User: How can a small helical binder grip a surface where greasy side chains lie among charged and polar ones? The target is a universal stress protein, and the binder is a 68-residue minibinder.

Target sequence: MGKIKKILFCTDFSNNSNWAFSYAVDLAKIYRAFLYIIHVISKGEYLDHISIYIPPDVYKKIEEENERYINESFKENCLPQLGDYKDYEFIIKQGTPFVEIIKFAKEKKVDIIMMGTHGKTALTHVLFGSTAENVVRKAPCPVLTIRHPSKQIDI

Starting binder: DIEEIMKEVVELFANTKDKELLAELAELFIEVWKLMNIKDDGDEEWIEKVKKALERAKELKRKIEESQ

Predicted structure:
């Protein structure tokens, strides 16, 4: 009967995202919603540059280690906050973050997207990081953005 | 600067075809990539790892130059 059955949470494993994740877990528990947790590997600018110099088996090892690192980051940053909550799925995509987030939200027909306002590289004095700005503007559903206390702007 | 270290590491891949050196460079690439994506608030452990990555890059650069 509630409108919120599927939540998409977007993470870059920053302190800002980890702060925001606690709200996503709380909301998922309140609505008994399924929680999708997405991480997008930005197009590997550096990995693309080295791919022409290295054998395919070395390239594959790099990709495997990157995926292992991402799964370890999920275990360290997200899994403890989930506790006993079992209705979730961790998703890894590769591409432009806001594009992949919006594509996934459409594909799964998520009811709400949740994310921090800032990522790892966003400057404190801006209101939104570029990913959050694009998601808010282009999402097919409501977007809830969570600001980390350290990103407050005095009025 | 961790981004400058990454650029330096990426450039080193072009300077050798030695499989062992390429494997060492790949391990360093992964470590630097991790450091670019984790805690960045002046954490002493993070700083120590960045220093180790820089020294490793200098070591690999020397090894590659000596192999030419």

Expert: It has to cover the nonpolar patches without burying charges that lack a partner. Here the binder's first two helices lie against the target's Tyr46, Leu47, Ile50, Tyr53, Ile62 and Tyr69, with Lys43, Glu65 and Asn66 nearby. All structures and effects discussed here are computed, not measured. Each step is compared with the parent sequence, the best design up to that point.

User: What does M6S/A14I do?

Expert: Predicted binding is weaker. In the parent sequence, Met6 and Ala14 on the first helix rest against the target's Tyr46 and Tyr53, respectively. The mutant has no reliable modelled placement, so its contacts are unknown. Serine may give up useful nonpolar surface, or isoleucine may crowd its neighbor, but the two effects cannot be separated.

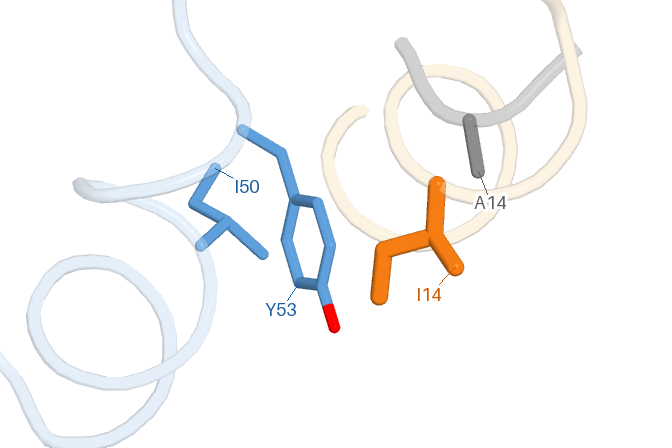
A14I near target Ile50 and Tyr53, with the old side chain gray, the new one orange and target residues blue. Dashes in these pictures mark polar contacts in a single prediction; the description keeps to bonds found in a majority of the models.

User: What about I30A, on the second helix?

Expert: It is expected to enhance affinity greatly. Ile30 touches the target's Ile62 and Glu65, whereas alanine keeps only Ile62. Elsewhere, binder Glu3 gains a salt bridge to target Lys43, and hydrogen-bonds to and packs against Tyr46. Removing bulk beside a charged residue may let the whole binder settle more snugly. I30A enters the parent sequence.

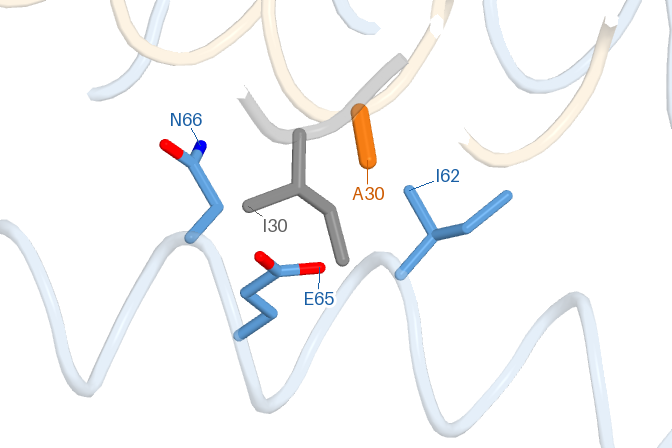
I30A with target Ile62, Glu65 and Asn66.

User: And M36E, further along that helix?

Expert: That is a large predicted loss. Met36 lies against the target's Lys43 and Tyr46, with a backbone hydrogen bond to Lys120. Glutamate only grazes Tyr46, and binder Glu3 loses its hold on Lys43 and Tyr46. Despite the nearby lysine, this spot seems to need a flexible nonpolar chain more than a negative charge.

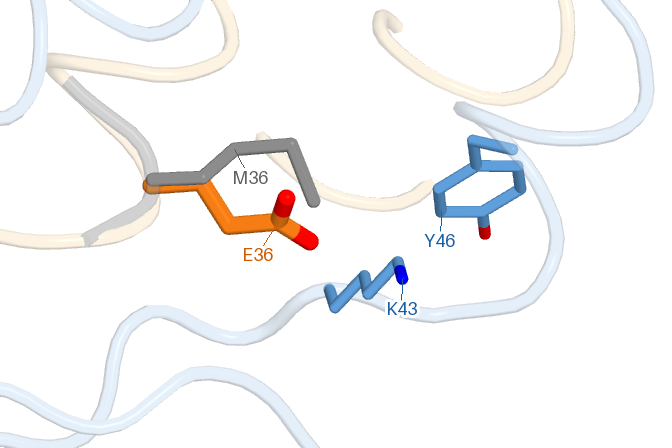
M36E beside target Lys43 and Tyr46.

User: How does W33Y fare?

Expert: Predicted binding is about unchanged, so the parent sequence stays. Trp33, on the second helix, contacts the target's Ile41, Leu47, Ile62 and Asn66 and hydrogen-bonds to the Ser42 backbone. Tyrosine keeps Leu47 and Asn66, trading the rest for Lys43 and Gly44. Either aromatic side chain appears to fill the space adequately.

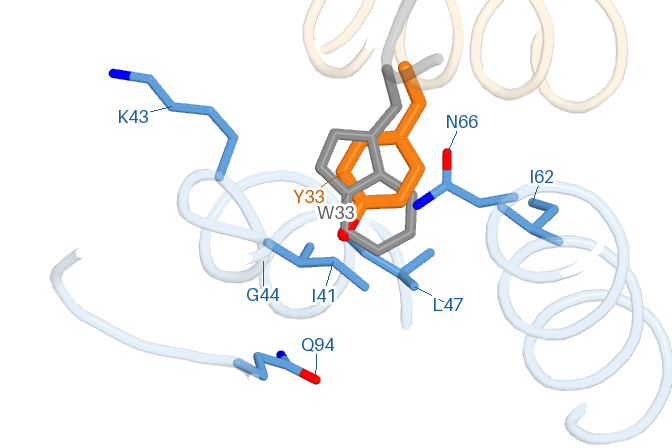
W33Y among target Ile41, Gly44, Leu47, Ile62 and Asn66.

User: What happens with K39R, in the loop after the second helix?

Expert: It is predicted to be harmless, but brings no gain and is not kept. Lys39 leans on the target's Lys120 and hydrogen-bonds to its backbone. Arginine loses that bond and puts its own positive charge close to Lys120. Both versions pair like charges, which may explain why little changes.

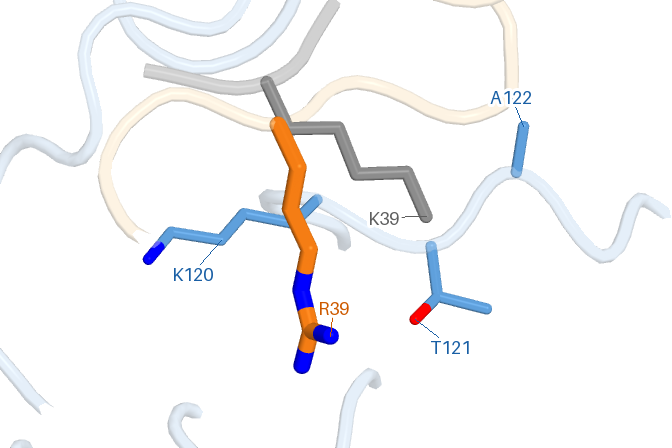
K39R near target Lys120, Thr121 and Ala122.

User: And F29E/N37H, both on the second helix?

Expert: Predicted binding is much weaker. Phe29 normally nestles among the target's Tyr46, Leu47, Ile50 and Ile62, while binder Asn37 touches target Ile41 and hydrogen-bonds to the Ser42 backbone. The mutant cannot be placed with confidence. Burying a carboxylate in that greasy patch is a plausible cause, though histidine could also contribute.

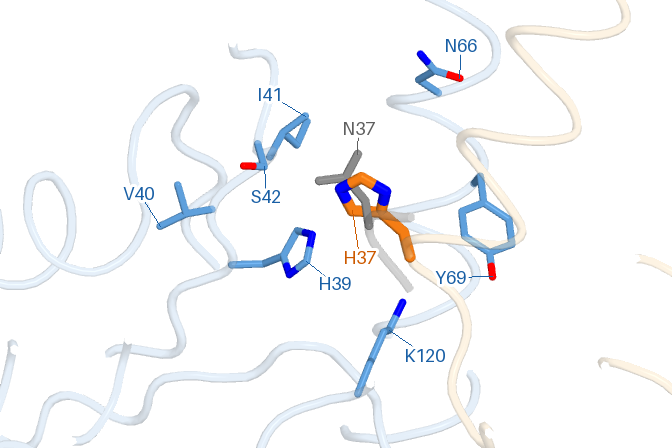
N37H with target His39, Ile41, Ser42 and Asn66.

User: What does L22F do?

Expert: It is expected to reduce affinity. Leu22, early in the second helix, just brushes the target's Tyr53. Phenylalanine packs against that ring, but binder Ala14 loses its own contact with it. The larger side chain may simply displace an existing interaction.

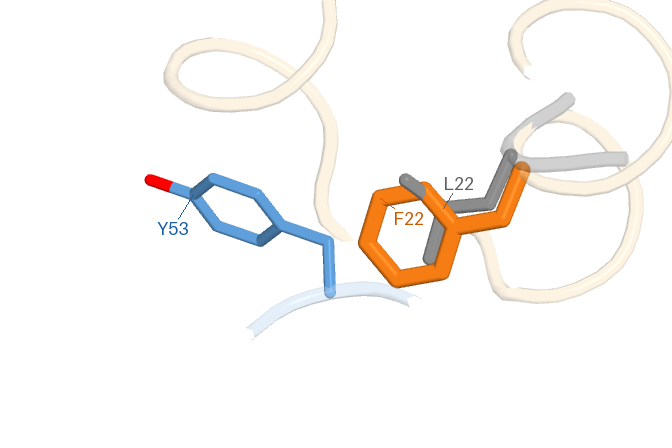
L22F beside target Tyr53.

User: What about D40N, in the loop?

Expert: The prediction is essentially neutral, and Asp40 stays. It hydrogen-bonds to the target's Asn15, which asparagine only skims. In this parent sequence, neither that bond nor the charge appears to matter much.

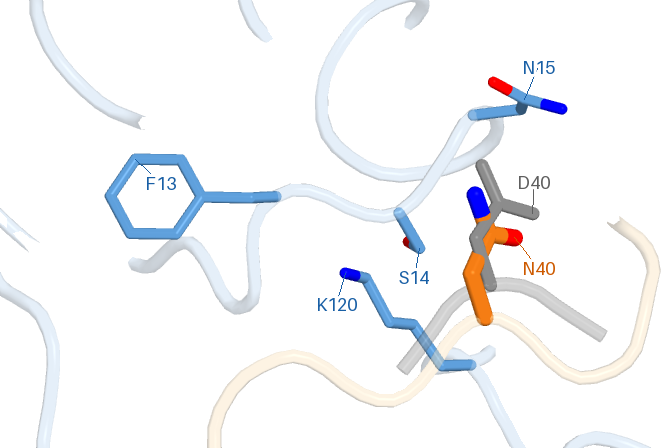
D40N near target Phe13, Ser14 and Asn15.

User: Suppose the mutations are W33Y/K39A.

Expert: Together they give a predicted gain, and both are carried forward. Tyr33 gives up tryptophan's contacts with the target's Ile41 and Ser42, retaining Leu47, Ile62 and Asn66 and adding Gly44. Ala39 still touches target Lys120, without the backbone hydrogen bond or the positive charge. Since W33Y alone is neutral, the benefit probably comes from K39A or the combination, perhaps through reduced repulsion.

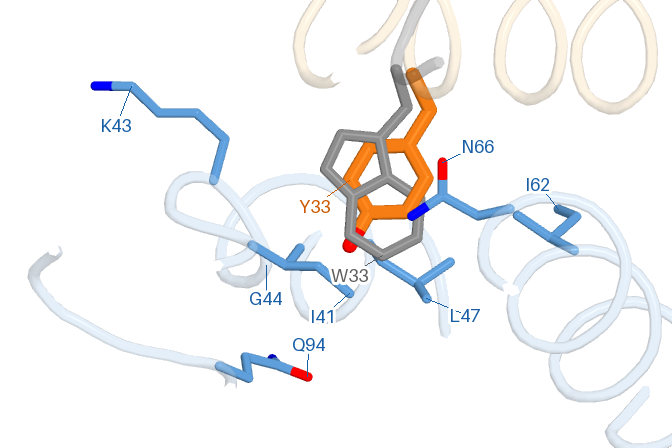
W33Y with target Gly44, Leu47, Ile62 and Asn66.

User: How does A26F turn out?

Expert: It is predicted to be very harmful. Ala26, on the second helix, lightly touches the target's Ile54, Val58 and Ile62, and phenylalanine packs against them all. However, binder Phe13 loses target Ile54, Ala14 loses Tyr53, and Glu3 stops packing on Tyr46. The ring probably acts as a wedge that shifts the first helix.

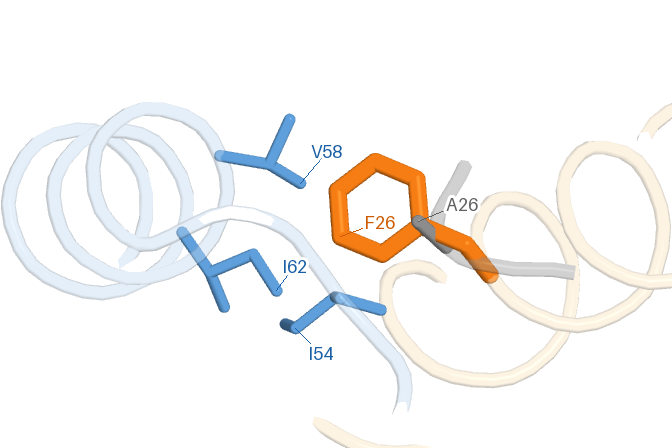
A26F facing target Ile54, Val58 and Ile62.

User: And E3H, near the start of the first helix?

Expert: Expected affinity drops sharply. Glu3 forms a salt bridge with the target's Lys43 and both hydrogen-bonds to and rests on Tyr46. Histidine makes only glancing contact with those residues and Thr121, and binder Lys7 also leaves Tyr46. A mostly neutral ring apparently cannot replace the carboxylate anchoring this end.

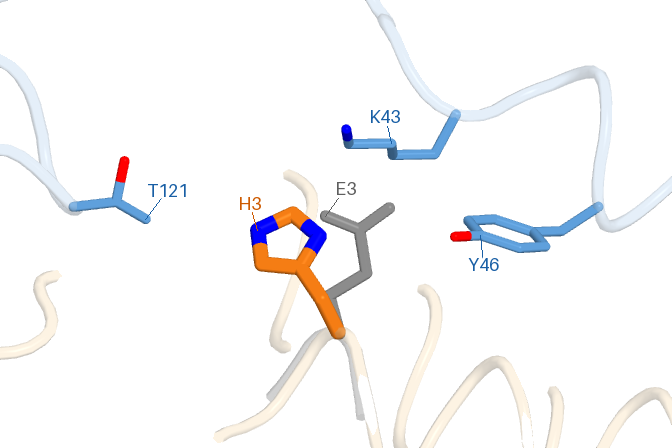
E3H near target Lys43, Tyr46 and Thr121.

User: What does the loop mutation D41G do?

Expert: Predicted binding is stronger, and Gly41 joins the parent sequence. Asp41 has no consistent partner on the target, and glycine merely grazes Ser14. Nearby, binder Asn37 gains packing against target His39, and binder Ile38 moves from target Tyr69 to Ser14. Glycine's backbone freedom, or the removal of a charge, may allow a better loop shape.

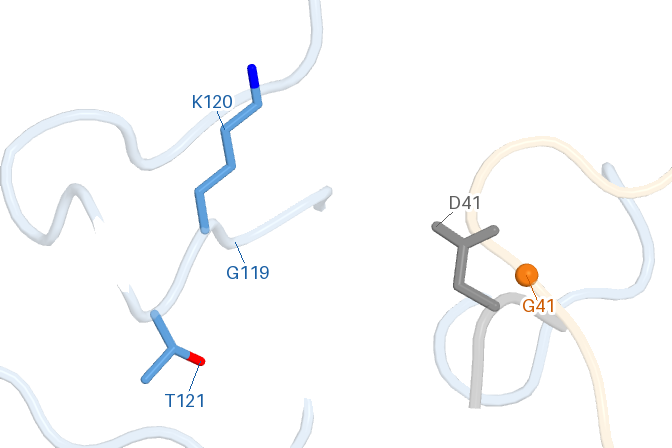
D41G with target Gly119, Lys120 and Thr121.

User: What about D40S next door?

Expert: The predicted loss is large. Asp40 now lies loosely against the target's Asp12, Ser14, Asn16 and His118. Serine instead touches and hydrogen-bonds to Tyr69, while binder Asn37 trades its packing and hydrogen bond with target His39 for backbone-mediated bonds. The new bond seems to come with a less favorable arrangement overall.

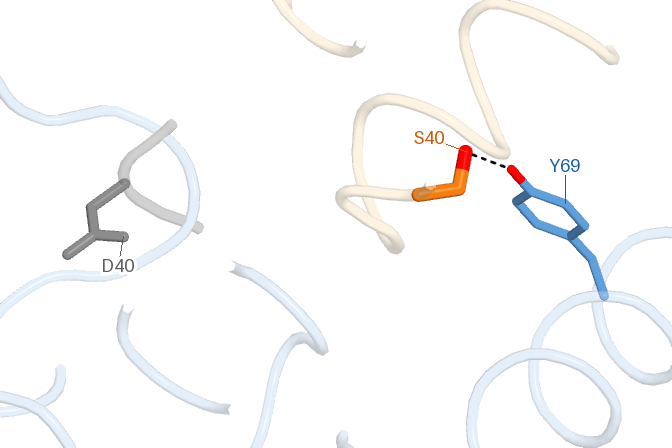
D40S near target Tyr69, with the old binder laid onto the new pose.

User: And L22G?

Expert: Predicted binding becomes far weaker. Glycine loses the light contact between Leu22 and the target's Tyr53, and distant binder Asn37 loses its original hydrogen bonds to target His39 and Asn66. So slight a local contact hardly explains this. Glycine may destabilize the helix, and given the phenylalanine result, leucine seems a suitable size for supporting the fold.

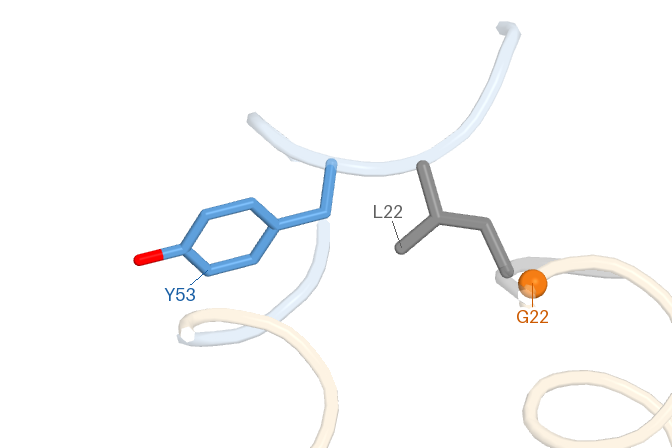
L22G beside target Tyr53.

User: How does D40N behave in the current parent sequence?

Expert: Here it is expected to reduce affinity severely. Asparagine swaps aspartate's loose contacts for equally faint ones with the target's Phe13, Ser14 and Asn77. Binder Asn37 again loses its original bonds to target His39 and Asn66. The same mutation is neutral before W33Y, K39A and D41G, so aspartate may matter specifically for the rearranged loop.

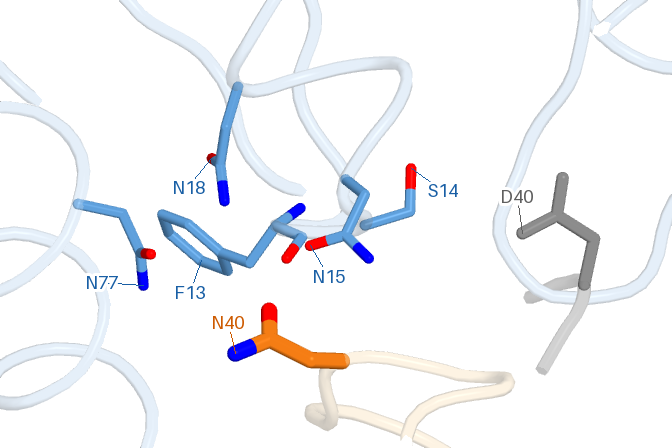
D40N near target Phe13, Ser14 and Asn77, with the old binder laid onto the new pose.

User: What happens with K34I, on the second helix?

Expert: The mutation is predicted to be highly harmful. Lys34 lies along the target's Glu65 and Tyr69 and forms a salt bridge with Glu65. Isoleucine touches both and adds Asn66, but cannot pair with the charge. Binder Tyr33 also loses target Ile62, and binder Asn37 loses its packing and hydrogen bond with target His39. Extra nonpolar contact seems a poor substitute for the ion pair.

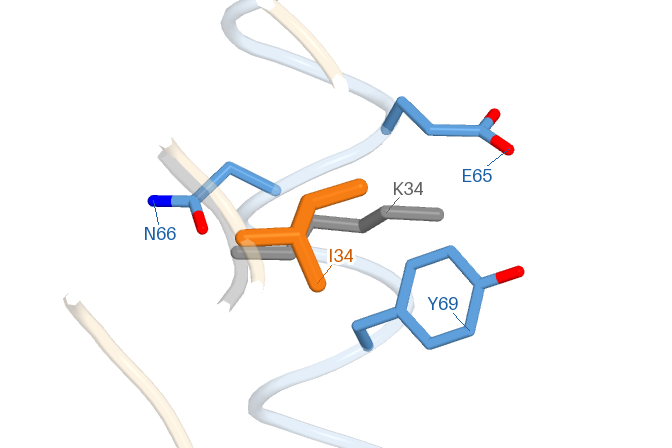
K34I against target Glu65, Asn66 and Tyr69.

User: And Y33F/D40Y?

Expert: Predicted binding is much weaker. Without the hydroxyl, Phe33 keeps the target's Gly44 and Asn66 but exchanges Leu47 and Ile62 for Ile41. Tyr40 leaves aspartate's loose contacts to rest on target Tyr69, and binder Asn37 loses its original bonds to target His39 and Asn66. Other replacements of Asp40 are costly in this parent sequence, so the loss cannot be pinned on Y33F.

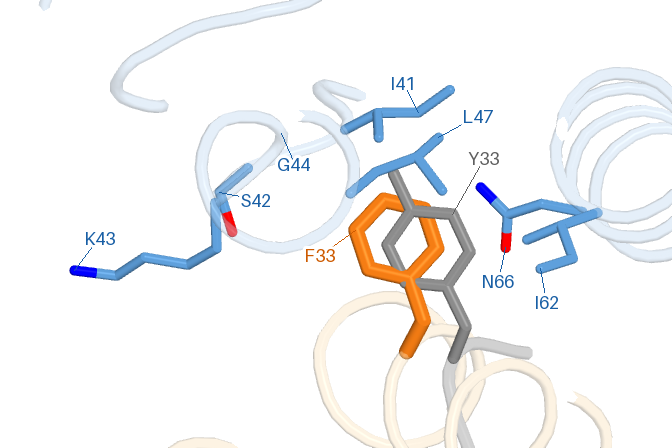
Y33F among target Ile41, Gly44, Leu47, Ile62 and Asn66.

User: Which design comes out best overall?

Expert: The one carrying I30A/W33Y/K39A/D41G. Its predicted binding is far stronger than that of the starting binder, and its interface is modelled with confidence.

Final binder: DIEEIMKEVVELFANTKDKELLAELAELFAEVYKLMNIADGGDEEWIEKVKKALERAKELKRKIEESQ

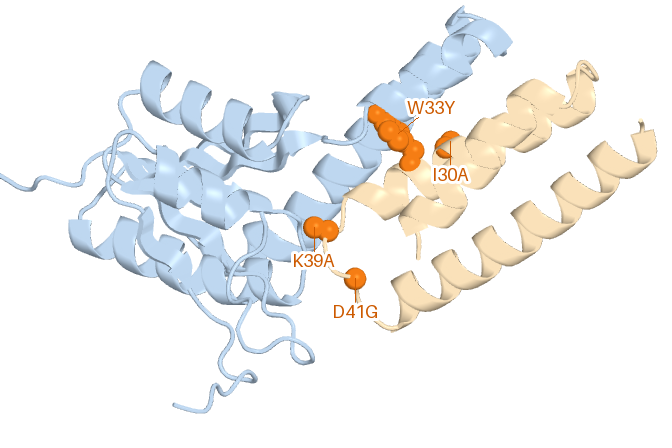
The final complex, with the target pale blue, the binder pale orange and side chains that differ from the start as orange spheres.

User: So what does this target want from a binder?

Expert: The predictions favor a nonpolar center flanked by matched charges. Binder Met6, Val10, Phe13, Phe29 and Met36 cover the target's patch around Tyr46, Leu47, Ile50 and Tyr53, although only Met36 is probed on its own. Position 33 takes tyrosine or tryptophan against target Leu47 and Asn66. On the flanks, binder Glu3 pairs with target Lys43 and Tyr46, and binder Lys34 with target Glu65. Binder Asn37 hydrogen-bonds to target His39 and Asn66, an arrangement that is disturbed in several designs predicted to be weaker.

Small side chains are favored at binder positions 26 and 30, facing target Ile62, and leucine at 22. The preferred loop has Ala39, Asp40 and Gly41, with Asp40 becoming important only in the later background. The predictions argue against bulky rings at 22 or 26, glycine at 22, a negative charge at 36 and probably 29, and giving up either salt bridge, even in exchange for more nonpolar contact.